Side-chain changes in a nanobody against Gar1

The target is Gar1 from Thermoprotei, a protein of the H/ACA complex that converts uridine to pseudouridine in RNA. The site is a patch of β-strands and adjoining loops, with both hydrophobic and charged side chains.

Target sequence: MRPIGKVRLFTRNKNLLVEAGEVPEIGEKVYDEKMAVVGYVYDVIGPVSAPFVLVKVDESRWKPEAFIGKILYWKGSPRRNGKKKRGVKTHVGR

Starting nanobody: DVQLQESGGGLVQAGGSLRLSCAASGSISGFYAWGWWRQAPGKEREFVARIKDGVRIYLADSVKGRFTISIDSAENTLALQMNRLKPEDTAVYYCFAIADDLYWGQGTQVTVSS

Numbering runs sequentially along each chain, without an antibody scheme. Gar1's strands present Leu9, Leu17, Ile45, Phe52 and Leu54 alongside Arg8, Thr11, Glu19 and Asp43, while its loops contribute Arg12, Pro47 and Ala50. All structures and shifts in binding described here are computed, and none has been checked by experiment. Each variant is built on the current lead, initially the starting nanobody.

1. Tyr32→His/Leu102→Ile alters a CDR1 tyrosine that lies against Gar1's Arg8, Glu19 and Phe52 and hydrogen-bonds to the glutamate, plus a CDR3 leucine that grazes Gar1's Thr11. The variant ranks lower. It cannot be placed reliably on the target, so either the smaller ring or the altered branching could be responsible.

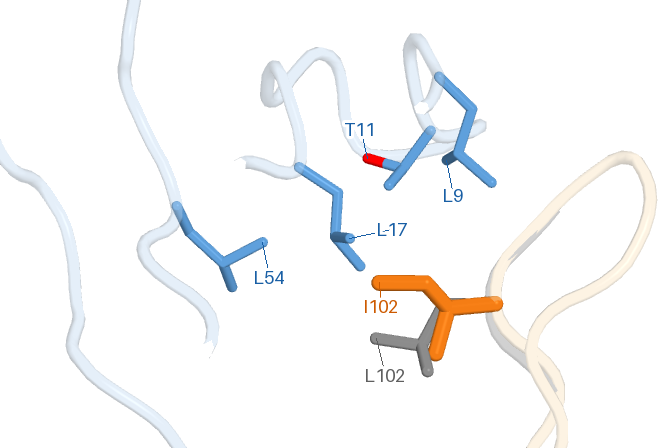
Leu102→Ile is overlaid on the earlier pose near Gar1's Thr11, Leu17 and Leu54, with the old side chain gray, the new one orange and target residues blue. Each close-up shows one of several predicted models, with close polar atoms joined by dashes; a bond that most other predictions lack is treated as absent in the text.

2. Tyr32→Asn/Ile98→Thr replaces the same tyrosine and a CDR3 isoleucine that rests on Gar1's Leu17 and Phe52. By the model, this variant is far less likely to bind. No dependable pose emerges, but two smaller, polar side chains would plausibly cover the target's Phe52 poorly.

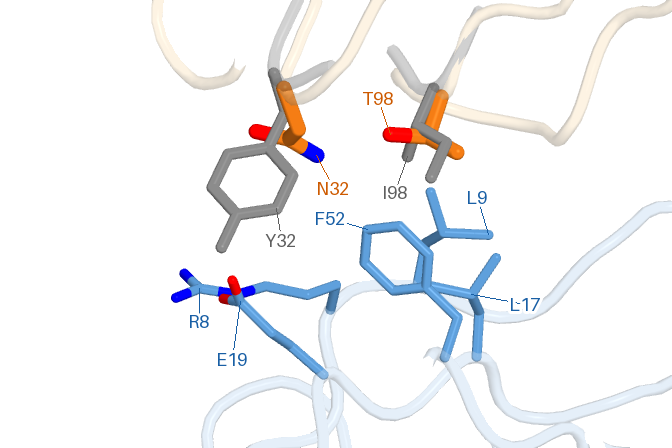
Tyr32→Asn/Ile98→Thr is overlaid on the earlier pose beside Gar1's Arg8, Leu17, Glu19 and Phe52.

3. Ile98→Leu/Asp100→Thr reshapes the side chain on Gar1's Leu17 and Phe52 and removes a CDR3 aspartate that only brushes Gar1's Leu9. It ranks far lower, and its placement is uncertain. Leucine is as hydrophobic as isoleucine, so shape may matter here, although the aspartate could instead be supporting the loop.

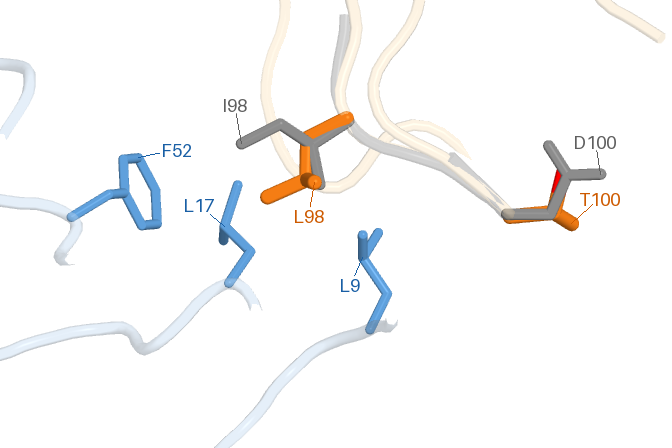
Ile98→Leu/Asp100→Thr is shown with Gar1's Leu9, Leu17 and Phe52.

4. Ile98→Trp/Asp100→Leu adds hydrophobic bulk at the same pair, over Gar1's Leu17 and Phe52 and beside its Leu9. Binding is predicted to be much weaker. There is no trustworthy pose to inspect, though an indole may simply be too large for the isoleucine's place.

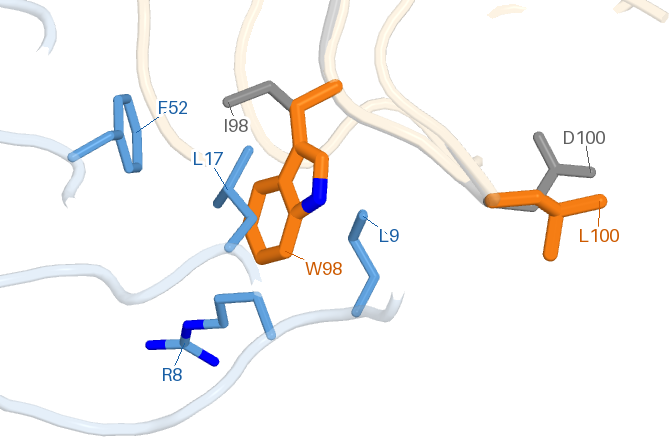
Ile98→Trp/Asp100→Leu is overlaid on the earlier pose near Gar1's Leu9, Leu17 and Phe52.

5. Tyr32→Met/Asp101→Trp replaces the tyrosine bonded to Gar1's Glu19 and a CDR3 aspartate lying against Gar1's Thr11 and Arg12. That aspartate holds the arginine by both a salt bridge and a hydrogen bond to its backbone. The variant ranks far lower. Its contacts are uncertain, but tryptophan cannot pair with the arginine's charge, which may be part of the cost.

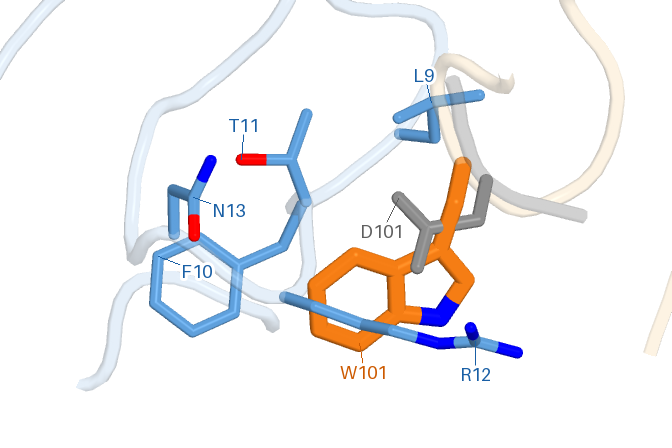
Asp101→Trp is overlaid on the earlier pose beside Gar1's Thr11, Arg12 and Asn13.

6. Lys52→Thr/Asp101→Tyr changes the CDR2 lysine that pairs with Gar1's Glu19 and the aspartate that pairs with its Arg12. The model finds this variant less likely to bind and gives it no convincing position. Giving up both salt bridges is a reasonable explanation, though their shares cannot be separated.

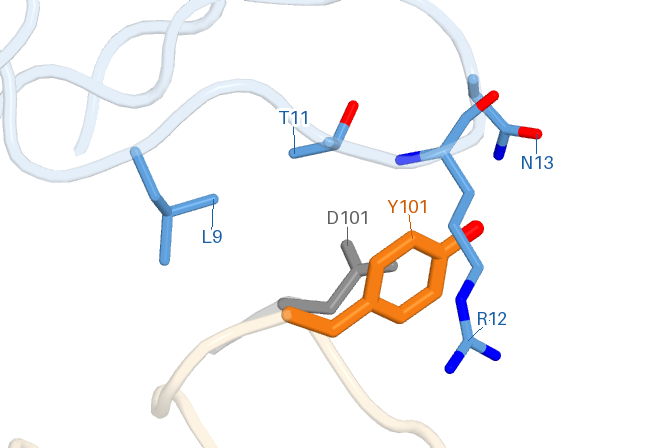
Asp101→Tyr is overlaid on the earlier pose beside Gar1's Thr11, Arg12 and Asn13.

7. Tyr32→Leu/Arg56→Lys exchanges the tyrosine on Gar1's Arg8, Glu19 and Phe52, along with a CDR2 arginine that has no lasting target contact. It ranks about level with the current lead and is not kept. Leu32 retains only the contact with Gar1's Arg8, Lys56 stays unengaged, and the binder's Tyr103 now meets Gar1's Arg12. The tyrosine's ring and hydrogen bond therefore seem replaceable.

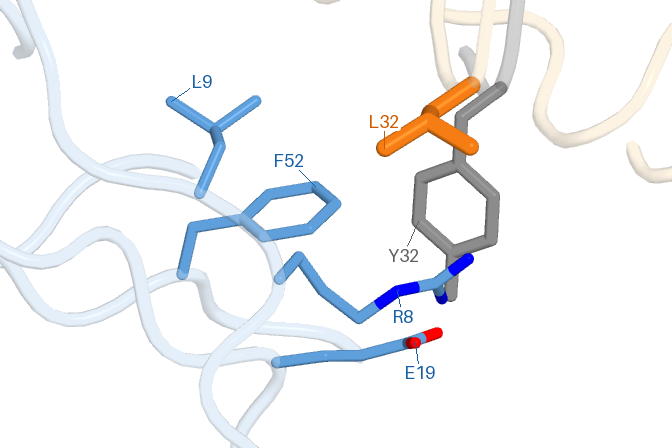
Tyr32→Leu is shown with Gar1's Arg8, Leu9, Glu19 and Phe52.

8. Lys52→Phe/Asp100→Gln neutralizes the lysine paired with Gar1's Glu19 and the aspartate near its Leu9. The variant is predicted to bind more weakly. Its geometry is unresolved, but as in variant 6 the target's glutamate loses its positive partner, which may count against it.

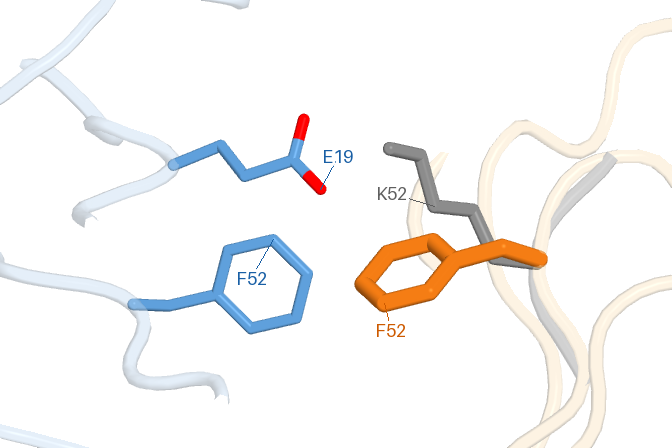
Lys52→Phe is overlaid on the earlier pose next to Gar1's Glu19 and Phe52.

9. Tyr32→Phe/Ile98→Ser removes the hydroxyl from the ring beside Gar1's Glu19 and shortens the side chain on its Leu17 and Phe52. This ranks lower, again without a reliable pose. Serine would leave that hydrophobic pair poorly covered, making it the likelier culprit on chemical grounds.

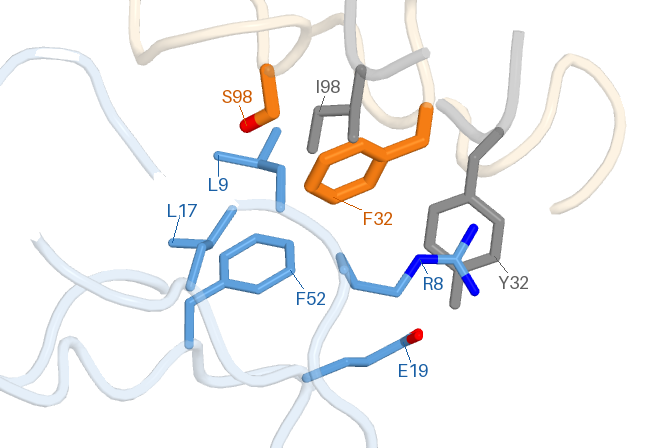
Tyr32→Phe/Ile98→Ser is shown with Gar1's Arg8, Leu17, Glu19 and Phe52.

10. Arg50→Val/Tyr58→Leu alters two CDR2 residues that lean on Gar1's Ala50. The arginine also hydrogen-bonds to that alanine's backbone and touches Gar1's Phe52. Predicted binding is essentially unchanged, and the current lead stays. Val50 makes no consistent contact and Leu58 just reaches the alanine, but the nanobody shifts, bringing its Arg45 onto Gar1's Val92 and its Lys52 onto Gar1's Phe52. These gains may offset the losses.

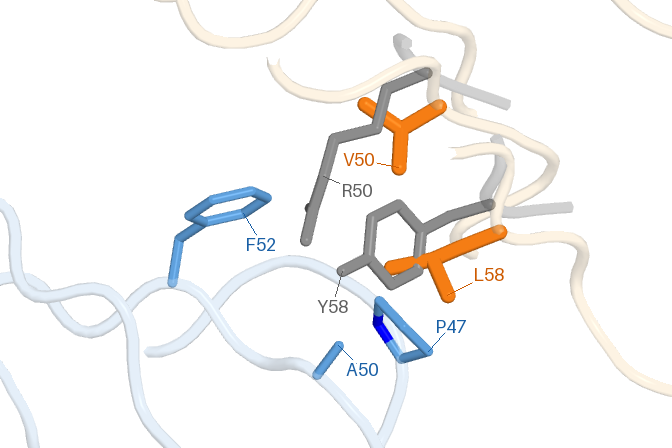
Arg50→Val/Tyr58→Leu is shown with Gar1's Pro47, Ala50 and Phe52.

11. Tyr32→Phe/Arg50→Phe replaces two residues that touch Gar1's Phe52 and hydrogen-bond, respectively, to its Glu19 and its Ala50 backbone. The variant is predicted to bind far more tightly and becomes the current lead. In a shifted pose, Phe32 lies on Gar1's Arg8, Leu9 and Phe52, and Phe50 on its Pro47, Ala50 and Phe52. The binder's Tyr58 also reaches Gar1's Pro47, and Leu102 reaches Gar1's Ile45. Broader nonpolar coverage probably outweighs the lost hydrogen bonds, though neither change can be credited alone.

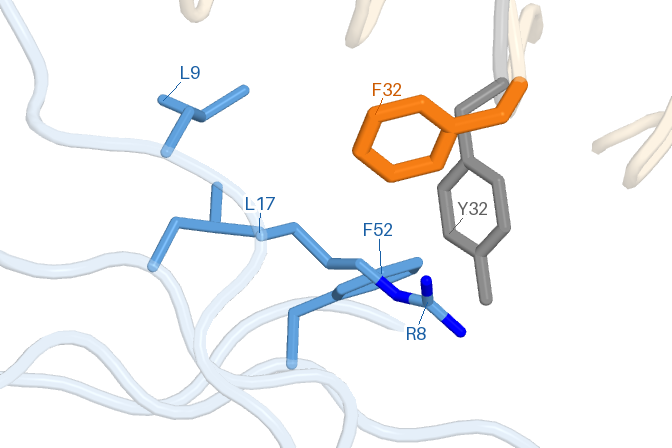
Tyr32→Phe is shown near Gar1's Arg8, Leu9 and Phe52, with the old binder overlaid on the new pose.

12. Phe32→Ile/Arg56→Lys swaps the ring on Gar1's Arg8, Leu9 and Phe52 for a branched aliphatic group and revisits the unengaged CDR2 arginine. It ranks higher, and both changes join Phe50 in the current lead. Ile32 keeps the contacts with Gar1's Arg8 and Phe52, Lys56 finds no steady partner, and the binder's Asp53 comes close to the like charge of Gar1's Glu19. These contacts do not explain the gain.

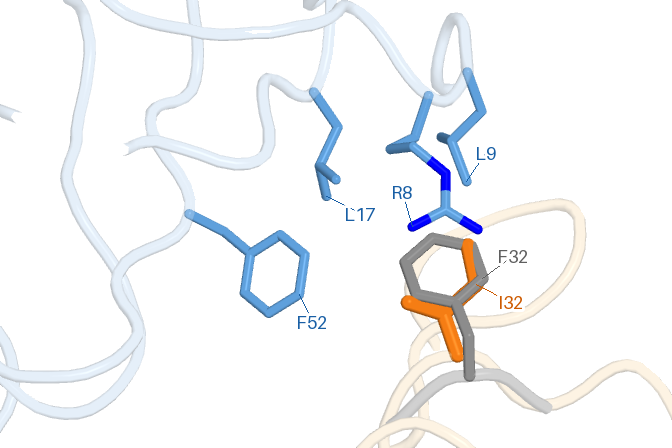
Phe32→Ile is shown with Gar1's Arg8, Leu9, Leu17 and Phe52.

13. Tyr58→Leu/Ile98→His changes the tyrosine now on Gar1's Pro47 and Ala50 and the isoleucine on its Leu17 and Phe52. By the model, binding is far less likely, and no pose is well supported. A polar imidazole probably suits the hydrophobic strands poorly, and losing the ring against the proline may add to the cost.

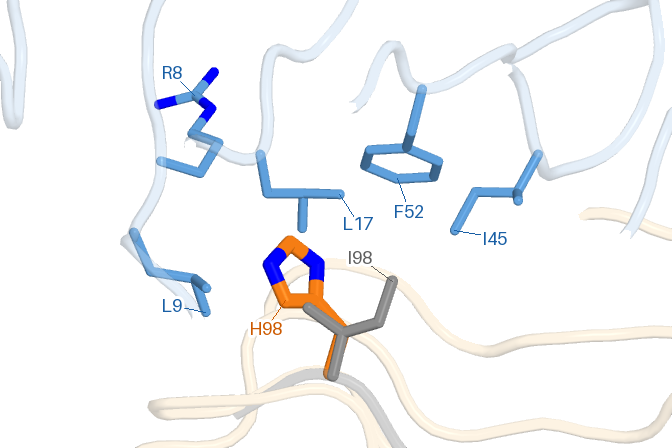
Ile98→His is shown with Gar1's Leu9, Leu17, Ile45 and Phe52.

14. Phe50→Arg/Tyr58→Arg replaces both of these rings over Gar1's Pro47 and Ala50, the first of which also meets its Phe52. The variant ranks far lower. Arg50 only skims the alanine, while Arg58 stays on the proline and hydrogen-bonds to Gar1's Ser49, and the binder's Ala33 reaches Gar1's Phe52. The new contacts apparently cannot replace aromatic packing on this largely nonpolar loop.

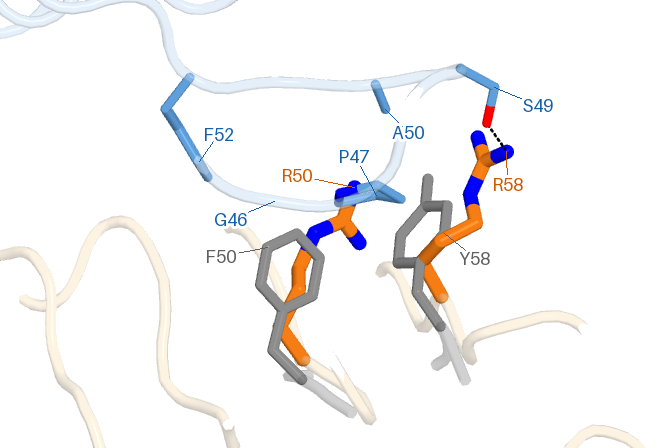
Phe50→Arg/Tyr58→Arg is shown with Gar1's Pro47, Ser49, Ala50 and Phe52.

15. Ile32→Trp/Ile98→Phe enlarges two isoleucines on Gar1's Phe52, the first also touching its Arg8 and the second its Leu17. Binding is predicted to weaken. Trp32 spreads across Gar1's Arg8, Leu9, Leu17 and Phe52, Phe98 keeps the isoleucine's partners, and the binder's Asp53 forms a salt bridge with Gar1's Arg8. However, the binder's Trp37 and Leu102 both leave Gar1's Ile45, suggesting that the larger rings prop that side of the interface open.

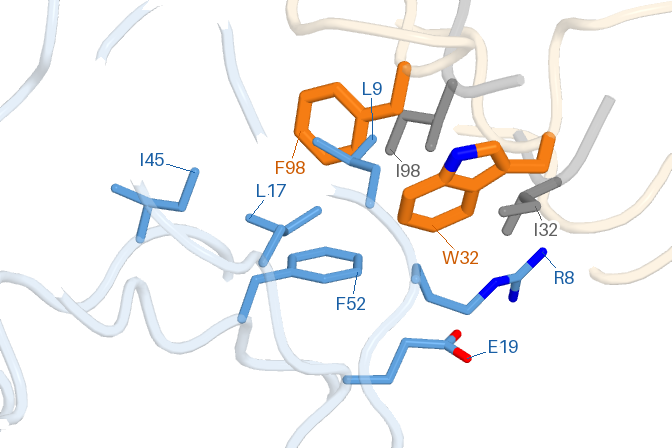
Ile32→Trp/Ile98→Phe is shown with Gar1's Arg8, Leu17, Ile45 and Phe52.

16. Ile32→Thr/Tyr103→Phe puts a hydroxyl on the side chain facing Gar1's Arg8 and Phe52 and removes one from a CDR3 tyrosine that lightly touches its Arg12. The variant ranks far lower. The nanobody docks differently, with Thr32 against Gar1's Arg12 and Phe103 making no persistent contact. Threonine may be too small and polar to hold the original seat, though the second change could contribute.

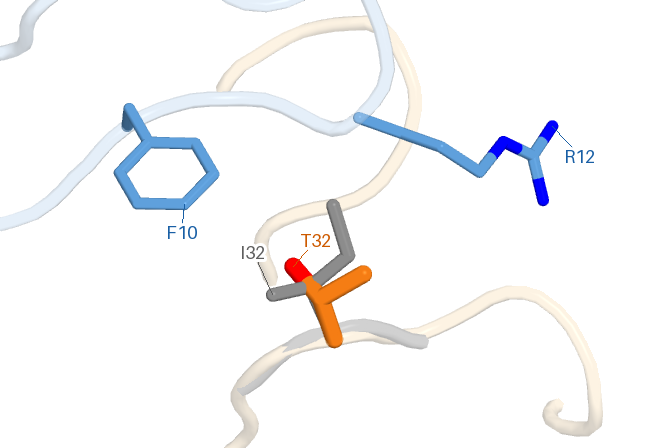
Ile32→Thr is shown near Gar1's Phe10 and Arg12, with the old binder overlaid on the new pose.

The best design is variant 12, which differs from the start by Tyr32→Ile/Arg50→Phe/Arg56→Lys. It ranks far higher than the starting nanobody, and its interface is predicted with moderate confidence.

Final sequence: DVQLQESGGGLVQAGGSLRLSCAASGSISGFIAWGWWRQAPGKEREFVAFIKDGVKIYLADSVKGRFTISIDSAENTLALQMNRLKPEDTAVYYCFAIADDLYWGQGTQVTVSS

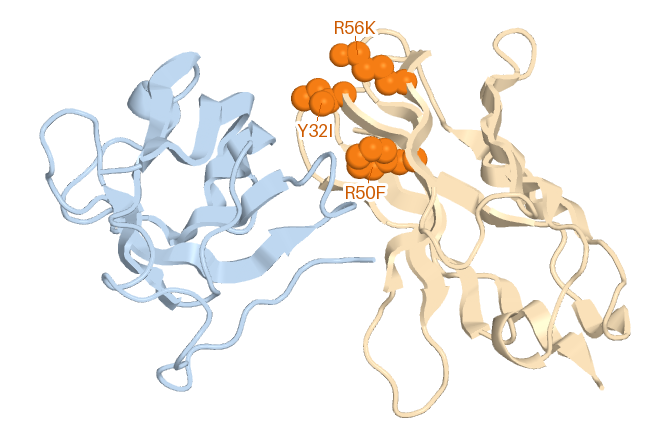
The final complex has Gar1 in pale blue and the nanobody in pale orange, with the side chains changed by Tyr32→Ile/Arg50→Phe/Arg56→Lys as orange spheres.

The predictions favor a closely fitted hydrophobic surface around Gar1's Phe52. On the binder, that means a medium-sized nonpolar residue at 32, isoleucine at 98, and aromatic rings at 50 and 58 over the target's Pro47 and Ala50. The binder's Trp37 and Leu102 extend this surface to Gar1's Ile45, and its Phe47 covers Gar1's Gly46 and Pro47.

Around that core, the favored design keeps its charge pairs: the binder's Asp101 and Asp1 with Gar1's Arg12, Lys52 with Gar1's Glu19, and Arg45 with Gar1's Asp43. Because changes always came in pairs and the framework was never varied, each preference remains an inference. Even so, every variant that replaced the binder's Ile98, Lys52, Asp100 or Asp101 ranked lower. The predictions also argue against small polar residues at binder position 32, arginines together at 50 and 58, and large rings together at 32 and 98, which gain local contacts while losing those on Gar1's Ile45.